# A nanobody against a family I36 peptidase inhibitor

The target, a peptidase inhibitor family I36 sequence from the Terrabacteria group: MNGILKKAVVGASMLAGIGIGLAAPAGASFSECDASRVCMWGNNDYNWLIGERASGGGLVNLTGDGNNQMDSWGNRTTRNAAGYGSTGGGGDCQTFQAGERDDNVASWNSDEVTSWKTNGGC

The starting binder, a 117-residue nanobody: QVQLQESGGGLVQAGGSLRLSCKASGITISDVSTTWYRQAPGKERELVALIEIDGYANTVDSVKGRFTISRDNVQNTVYLEMNNLKPEDTAVYYCNAYDYATKARYWGQGTQVTVSS

The two are predicted to dock like this:
Amino acid sequence: MNGILKKAVVGASMLAGIGIGLAAPAGASFSECDASRVCMWGNNDYNWLIGERASGGGLVNLTGDGNNQMDSWGNRTTRNAAGYGSTGGGGDCQTFQAGERDDNVASWNSDEVTSWKTNGGC
Amino acid sequence: QVQLQESGGGLVQAGGSLRLSCKASGITISDVSTTWYRQAPGKERELVALIEIDGYANTVDSVKGRFTISRDNVQNTVYLEMNNLKPEDTAVYYCNAYDYATKARYWGQGTQVTVSS
Repeated sequence: MNGILKKAVVGASMLAGIGIGLAAPAGASFSECDASRVCMWGNNDYNWLIGERASGGGLVNLTGDGNNQMDSWGNRTTRNAAGYGSTGGGGDCQTFQAGERDDNVASWNSDEVTSWKTNGGC
Repeated sequence: QVQLQESGGGLVQAGGSLRLSCKASGITISDVSTTWYRQAPGKERELVALIEIDGYANTVDSVKGRFTISRDNVQNTVYLEMNNLKPEDTAVYYCNAYDYATKARYWGQGTQVTVSS
């Protein structure tokens, strides 16, 4: 978070119950991934949430605009998860390690996820 | 240069407690996520507990309520407090750290925990 607070954010608010503090913008924050979930975003730095699932789920295909877009992920569960380059668990596999995150996947894994599961890694 | 050193293992009676430590050198523990794994003879290594880089901690269901993971940034150490130990907890316990800035992963050498009935 840093942004300085950015500018001040000015709005640097007071503390009188404003927990309204400086919430990160939607689509731009790891905090979009709830505890005990696995999440994928279509841009680096946790921008544009394209998937969020509980642990233990079997393989599903991404459909729609998020398909083949993943550039960042987070795994807030205690089981590994995996993303695959083709439908139905085909193609190259990348493990989303339990308790870890990646704000900018390597270029060979960027935009490569077409199906994914939350019940185990590769 | 980067090293993780586990300690605190040993022999304990069922129902007893141990506190494992994973002391890091060459990296700053608050810049990494840390995971404890264990491996019993003849079994695959399994995750036990983890603490994310932002400090969020979690444990697998089989040890929930008995094991607690925590991090001390001043001592550069992650702990695994193990209470109400059972013979099935017998294993070599390893810590693992992942440094997001360098994308490097590090393992300790492990510490033996043996729980007698």

The site combines a charged target strand, Gly99 to Asp102, with loops bearing Ala35, Arg76, Thr78 and Gln97. The binder's second complementarity-determining region (CDR2) offers acidic side chains to target Arg76 and Arg101, while CDR3 offers basic ones to target Glu100 and Asp102. Numbering runs sequentially along each chain, following no antibody scheme. Every structure and effect on binding here is computed, not measured.

Each mutant is built on, and compared with, the incumbent: the best design so far.

## Around target Arg76 and Arg101

Is binding preserved in the Ile53Met/Tyr56Phe/Tyr100Ile mutant?

Result: No, predicted binding drops sharply. In the incumbent, Ile53 touches target Arg101, Tyr56 rests against target Ala35 and Arg76, and Tyr100 lies along target Glu100 and Arg101, hydrogen-bonding to the latter's backbone. The mutant cannot be placed reliably, and no single substitution can be blamed.

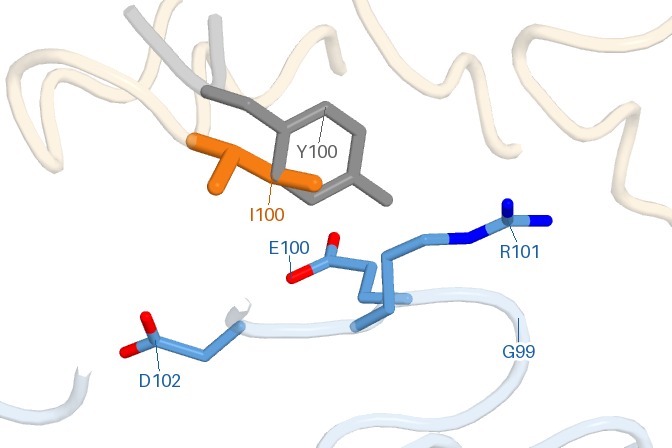
Tyr100Ile, overlaid on the incumbent's pose near target Gly99 to Asp102, with the old side chain gray, the new one orange and target residues blue. These views use one predicted model apiece and draw its polar contacts as dashes; the text counts only contacts that most of the models share.

Should we expect Asp54Thr to keep, gain or lose binding?

Result: It is likely to lose binding. Neutral threonine only grazes target Arg101, where aspartate forms a salt bridge, and binder Glu52 leaves target Gly99. A new bridge from binder Lys103 to target Asp103 apparently fails to compensate.

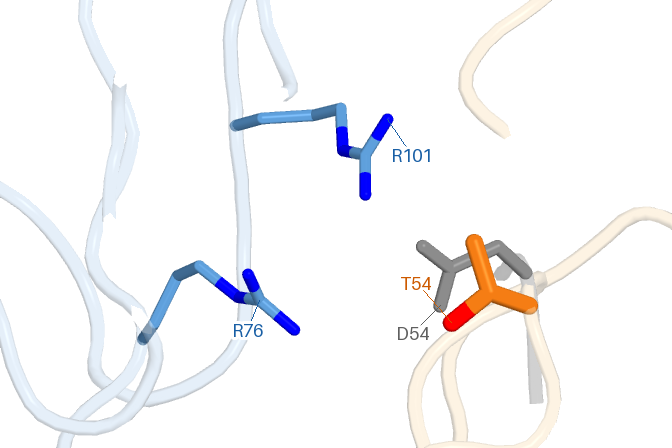
Asp54Thr beside target Arg76 and Arg101.

Does Tyr56His hold the target more firmly than the incumbent does?

Result: No, about as firmly, by prediction. The smaller ring merely brushes target Ala35 and Arg76, and binder Tyr37 loses its hydrogen bond to target Gln97, at little apparent cost. The starting design stays.

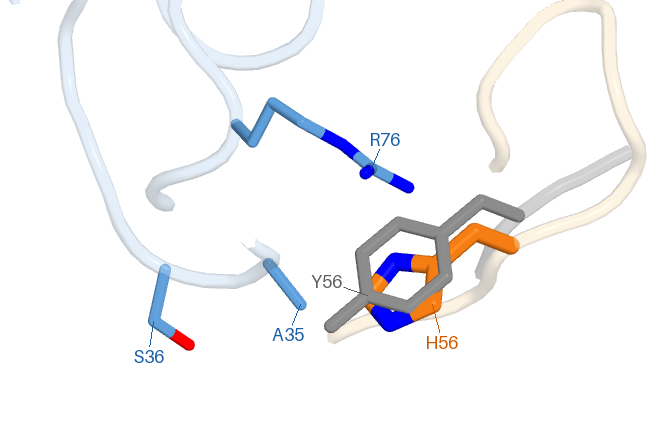
Tyr56His beside target Ala35, Ser36 and Arg76.

How does Ile53Asp/Tyr98Phe/Tyr100Phe compare with the incumbent in affinity?

Result: It is predicted to outperform the incumbent, and replaces it. Asp53 turns a packing contact with target Arg101 into a salt bridge. Phe98 stays against target Glu100, while Phe100 keeps only its packing against target Arg101.

Elsewhere, binder Asp54 pairs with target Arg76, binder Tyr56 hydrogen-bonds to target Ser36, and binder Leu50 and Glu52 lose some packing. Extra negative charge plausibly suits the two arginines, but the substitutions share the credit.

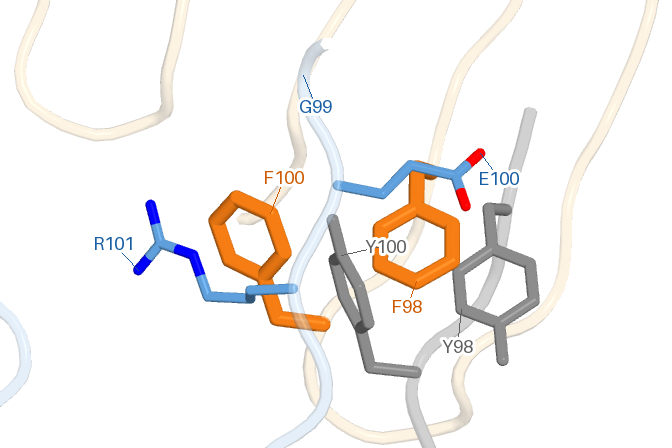
Tyr98Phe and Tyr100Phe beside target Gly99, Glu100 and Arg101.

## Along the target's charged strand

Is binding preserved with Ser33Asn, in CDR1?

Result: Preserved and improved, the prediction says, making this the incumbent. Both side chains hydrogen-bond to the backbone of target Gly99. Binder Leu50 shifts from target Thr78 to Gly99, and binder Phe98 now also reaches target Arg101. The longer amide may seat the binder better against the strand.

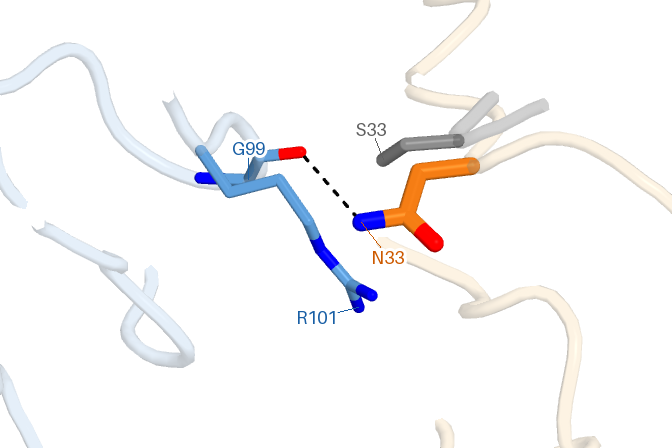
Ser33Asn beside target Gly99 and Arg101.

Would Ile29Leu/Asn58Asp/Arg105His keep, gain or lose binding?

Result: It is expected to keep about the same binding, and the incumbent stays. Position 29 makes no lasting target contact either way, and position 58 still touches target Thr78. His105 trades arginine's salt bridge with target Glu100 for a hydrogen bond, while binder Tyr56 loses its bond to target Ser36.

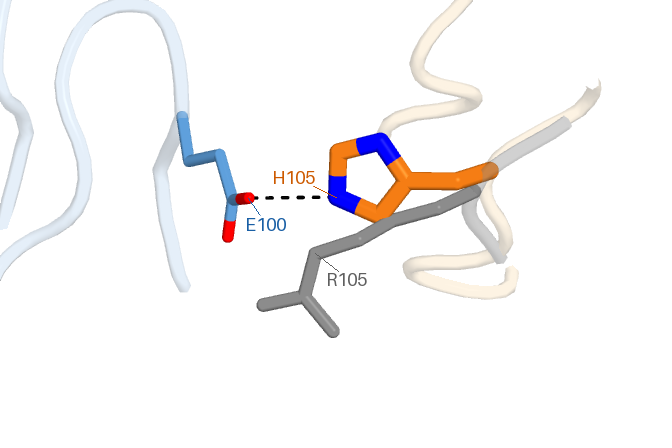
Arg105His in the triple mutant, beside target Glu100.

Does Arg105His alone leave the target more firmly bound?

Result: No, far less firmly in the model. Histidine again touches and hydrogen-bonds to target Glu100, but is mostly uncharged, so the lost salt bridge may matter. Its companions in the previous mutant seem to offset the damage, though the contacts do not show how.

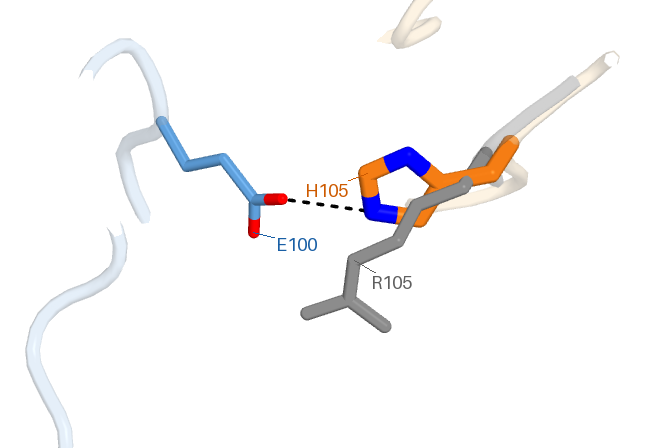
Arg105His alone, beside target Glu100.

How does the affinity of Phe100Lys compare with the incumbent's?

Result: It is predicted to fall far short. Phenylalanine lies against target Arg101, whereas the mutant finds no dependable binding position. Lysine removes a flat packing surface and probably brings like charges together.

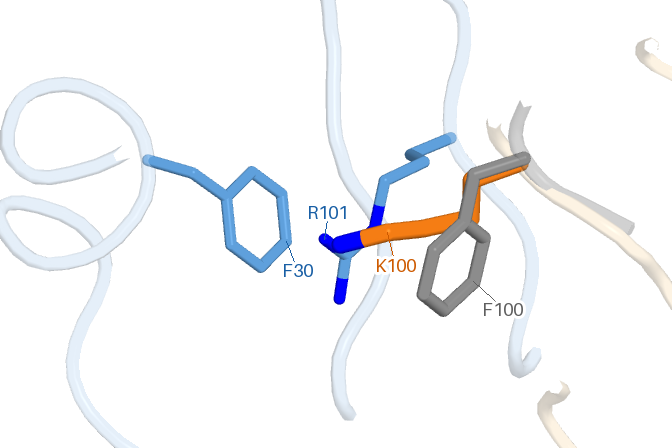
Phe100Lys, overlaid on the incumbent's pose near target Phe30 and Arg101.

Does binding survive Lys103Trp?

Result: Predicted binding is greatly reduced. The lysine forms salt bridges with target Asp102 and Asp103 and a hydrogen bond to the backbone of target Asn104. Bulky, neutral tryptophan cannot pair with those charges, which may be why the mutant's placement is uncertain.

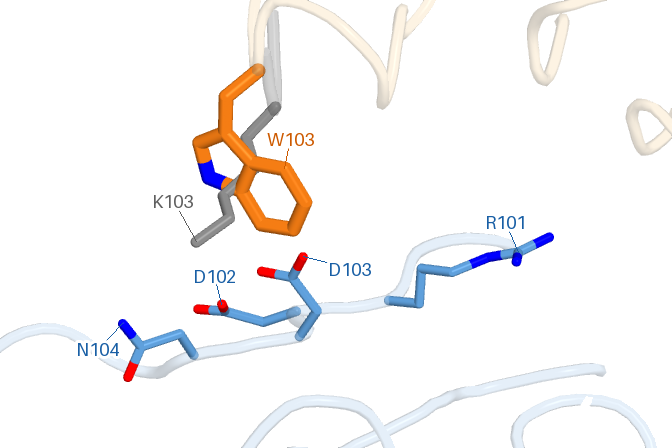
Lys103Trp beside target Arg101 to Asn104.

Should Phe100Tyr, restoring the original residue, keep, gain or lose binding?

Result: It is expected to lose a great deal. Either ring contacts target Arg101, but with tyrosine, binder Leu50, Phe98 and Arg105 lose packing against target Gly99, Arg101 and Glu100, respectively. One hydroxyl appears to unsettle the fit along the strand.

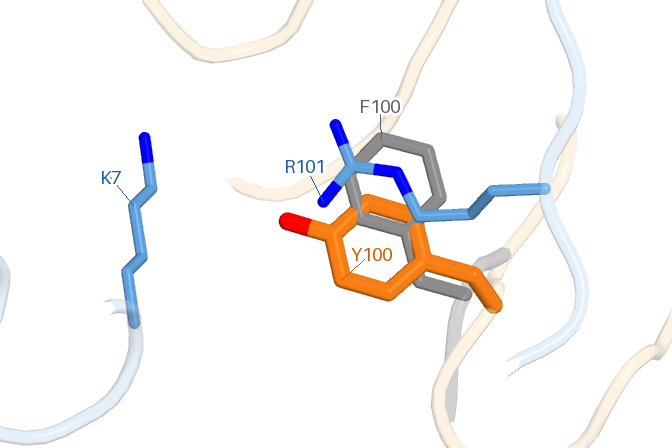
Phe100Tyr with target Lys7 and Arg101.

Does Asn33Asp/Glu52Phe/Asn58Arg grip the target more firmly?

Result: No, the computed grip is far weaker. The incumbent has Asn33 bonded to target Gly99, Glu52 paired with target Arg76, and Asn58 against target Thr78. No trustworthy complex emerges for the mutant. Removing an acid and adding a base near target Arg76 could hurt, but the effects are entangled.

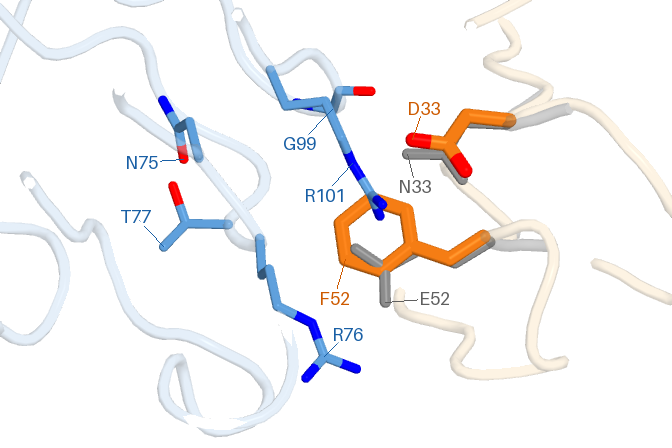
Glu52Phe and Asn33Asp, overlaid on the incumbent's pose near target Arg76, Gly99 and Arg101.

Where does Phe98Thr stand against the incumbent in affinity?

Result: Far below it, as modelled. The ring spans target Glu100 and Arg101; threonine reaches only Glu100, and binder Leu50 slips from target Gly99 to Thr78. Threonine's new hydrogen bond to that glutamate seems a poor exchange for broad packing.

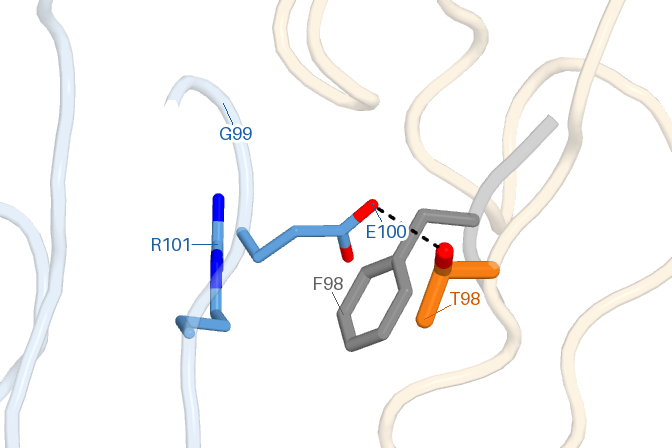
Phe98Thr beside target Gly99, Glu100 and Arg101.

Is binding preserved with Asn33Asp by itself?

Result: No, it is predicted to fall steeply, and the binder has no reliable placement. Serine and asparagine, which both bond to the backbone of target Gly99, can donate a hydrogen bond. Aspartate cannot, and its charge may also sit badly near target Glu100. This substitution could suffice to explain the loss in Asn33Asp/Glu52Phe/Asn58Arg.

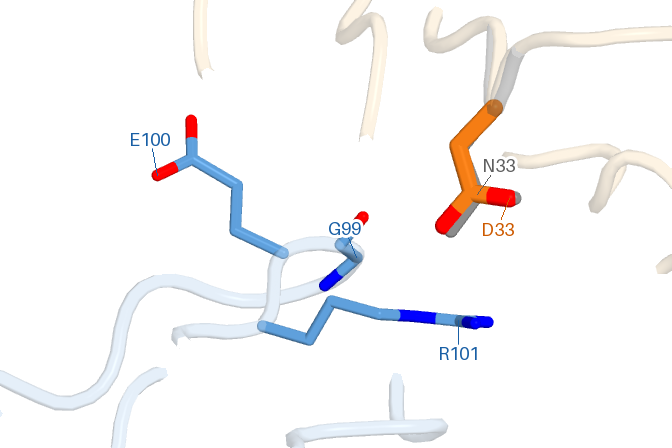
Asn33Asp, overlaid on the incumbent's pose near target Gly99 to Arg101.

Will Phe98Ile keep, gain or lose binding?

Result: A large loss is expected. Like threonine, isoleucine touches target Glu100 but misses Arg101, and binder Leu50, Lys103 and Arg105 lose packing along the strand. Hydrophobicity alone seems insufficient without the ring's reach and shape.

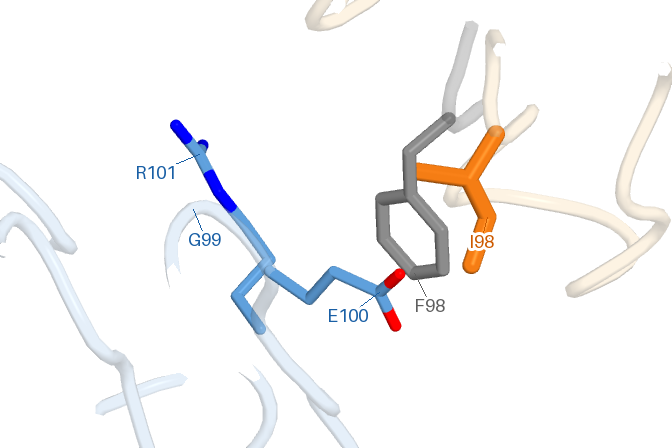
Phe98Ile beside target Gly99, Glu100 and Arg101.

## CDR2 and the target's loops

On the present incumbent, does Tyr56His bind the target more firmly?

Result: Yes, more firmly by prediction, and it becomes the incumbent. Histidine touches target Ala35 and hydrogen-bonds to target Ser36 just as tyrosine does, so the contacts leave the gain unexplained. The same substitution is neutral in the starting design: its value depends on the surrounding sequence.

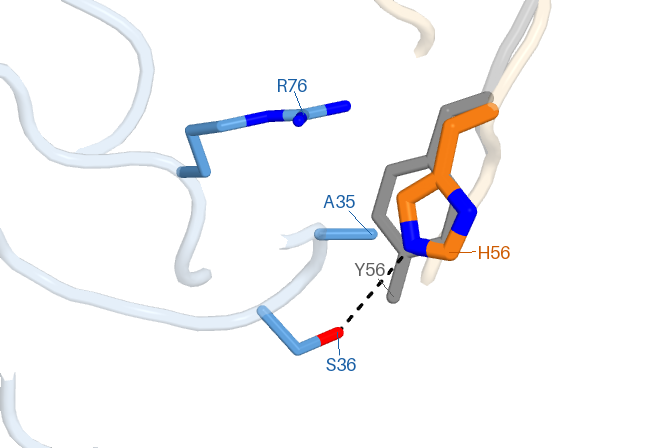
Tyr56His with target Ala35, Ser36 and Arg76.

How does Leu50Asn measure up in affinity?

Result: Its computed affinity falls far short of the incumbent's. Leucine rests on target Gly99, while asparagine only skims target Thr77 and Gly99. Binder Val60 gains contact with target Thr78, but binder Tyr37 loses its bond to target Gln97. A nonpolar side chain probably covers the glycine's shallow surface better.

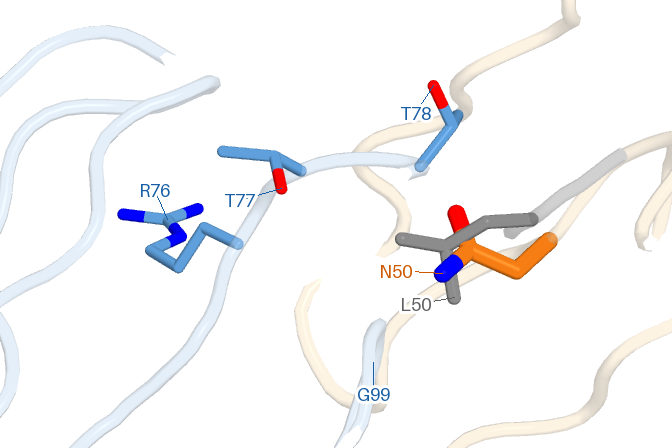
Leu50Asn beside target Arg76, Thr77, Thr78 and Gly99.

Is binding preserved in Leu50Gln?

Result: No, it is heavily reduced in the prediction. Leucine's contact with target Gly99 gives way to an uncertain arrangement of the whole complex. With amides of two lengths both faring poorly, polarity looks a likelier cause than reach.

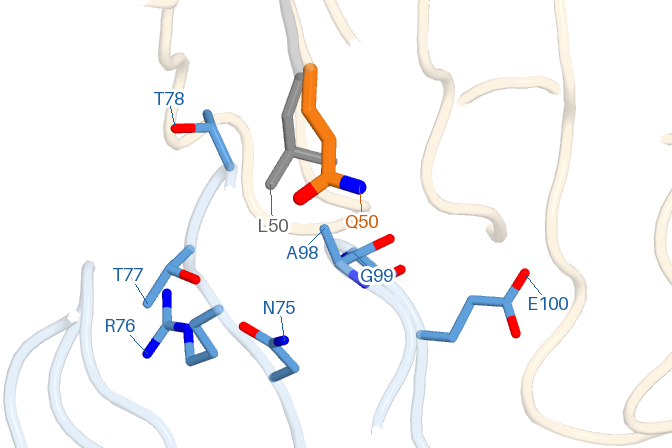
Leu50Gln, overlaid on the incumbent's pose near target Asn75 to Thr78 and Ala98 to Glu100.

Is Thr59Ile expected to keep, gain or lose binding?

Result: It is predicted to keep it, and the incumbent stays. Threonine scarcely meets target Thr78, and isoleucine has no persistent contact, suggesting a peripheral position. Binder Asn58 gains a hydrogen bond to the backbone of target Arg76, and binder Val60 meets target Thr78, without evident benefit.

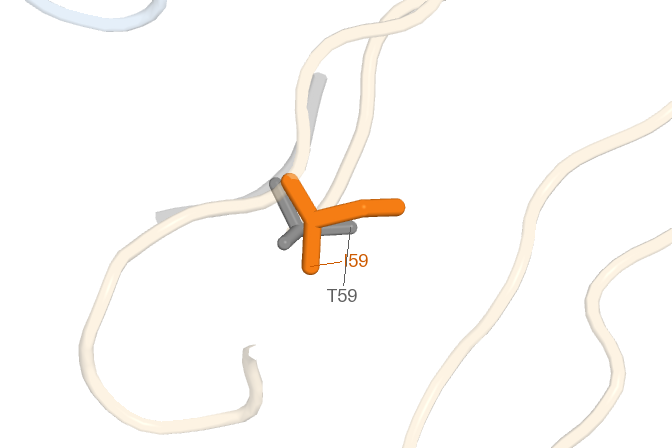
Thr59Ile, with no target residue near enough to draw.

## The whole interface

The best design carries Ser33Asn/Ile53Asp/Tyr56His/Tyr98Phe/Tyr100Phe and is predicted to bind far better than the start, with a confidently modelled interface.

Its sequence: QVQLQESGGGLVQAGGSLRLSCKASGITISDVNTTWYRQAPGKERELVALIEDDGHANTVDSVKGRFTISRDNVQNTVYLEMNNLKPEDTAVYYCNAFDFATKARYWGQGTQVTVSS

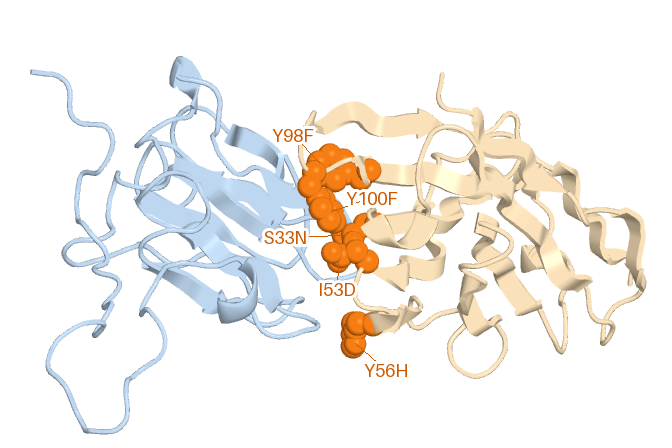
The final complex, with the target pale blue, the binder pale orange and side chains that differ from the start as orange spheres.

What does this target want from a binder? Along its strand, the predictions favor phenylalanines at binder positions 98 and 100 to cover target Glu100 and Arg101, flanked by positive charges: Arg105 for target Glu100, and Lys103 for target Asp102 and Asp103. At target Gly99 they favor a neutral hydrogen-bond donor, binder Asn33, and nonpolar packing from binder Leu50.

Toward the loops, they favor an acidic CDR2, with Glu52 and Asp54 paired to target Arg76, and His56 against target Ala35 and Ser36. Neither Glu52 nor Asp53 is tested alone, and Asp53's salt bridge is absent from the final interface. Binder Tyr37 bonds to target Gln97, while binder Leu47 and Asn58 cover target Thr78.

On the binder, the predictions argue against aspartate at 33, polar amides at 50, smaller nonaromatic residues at 98, lysine or tyrosine at 100, and removing the charge at 54, 103 or 105 in isolation.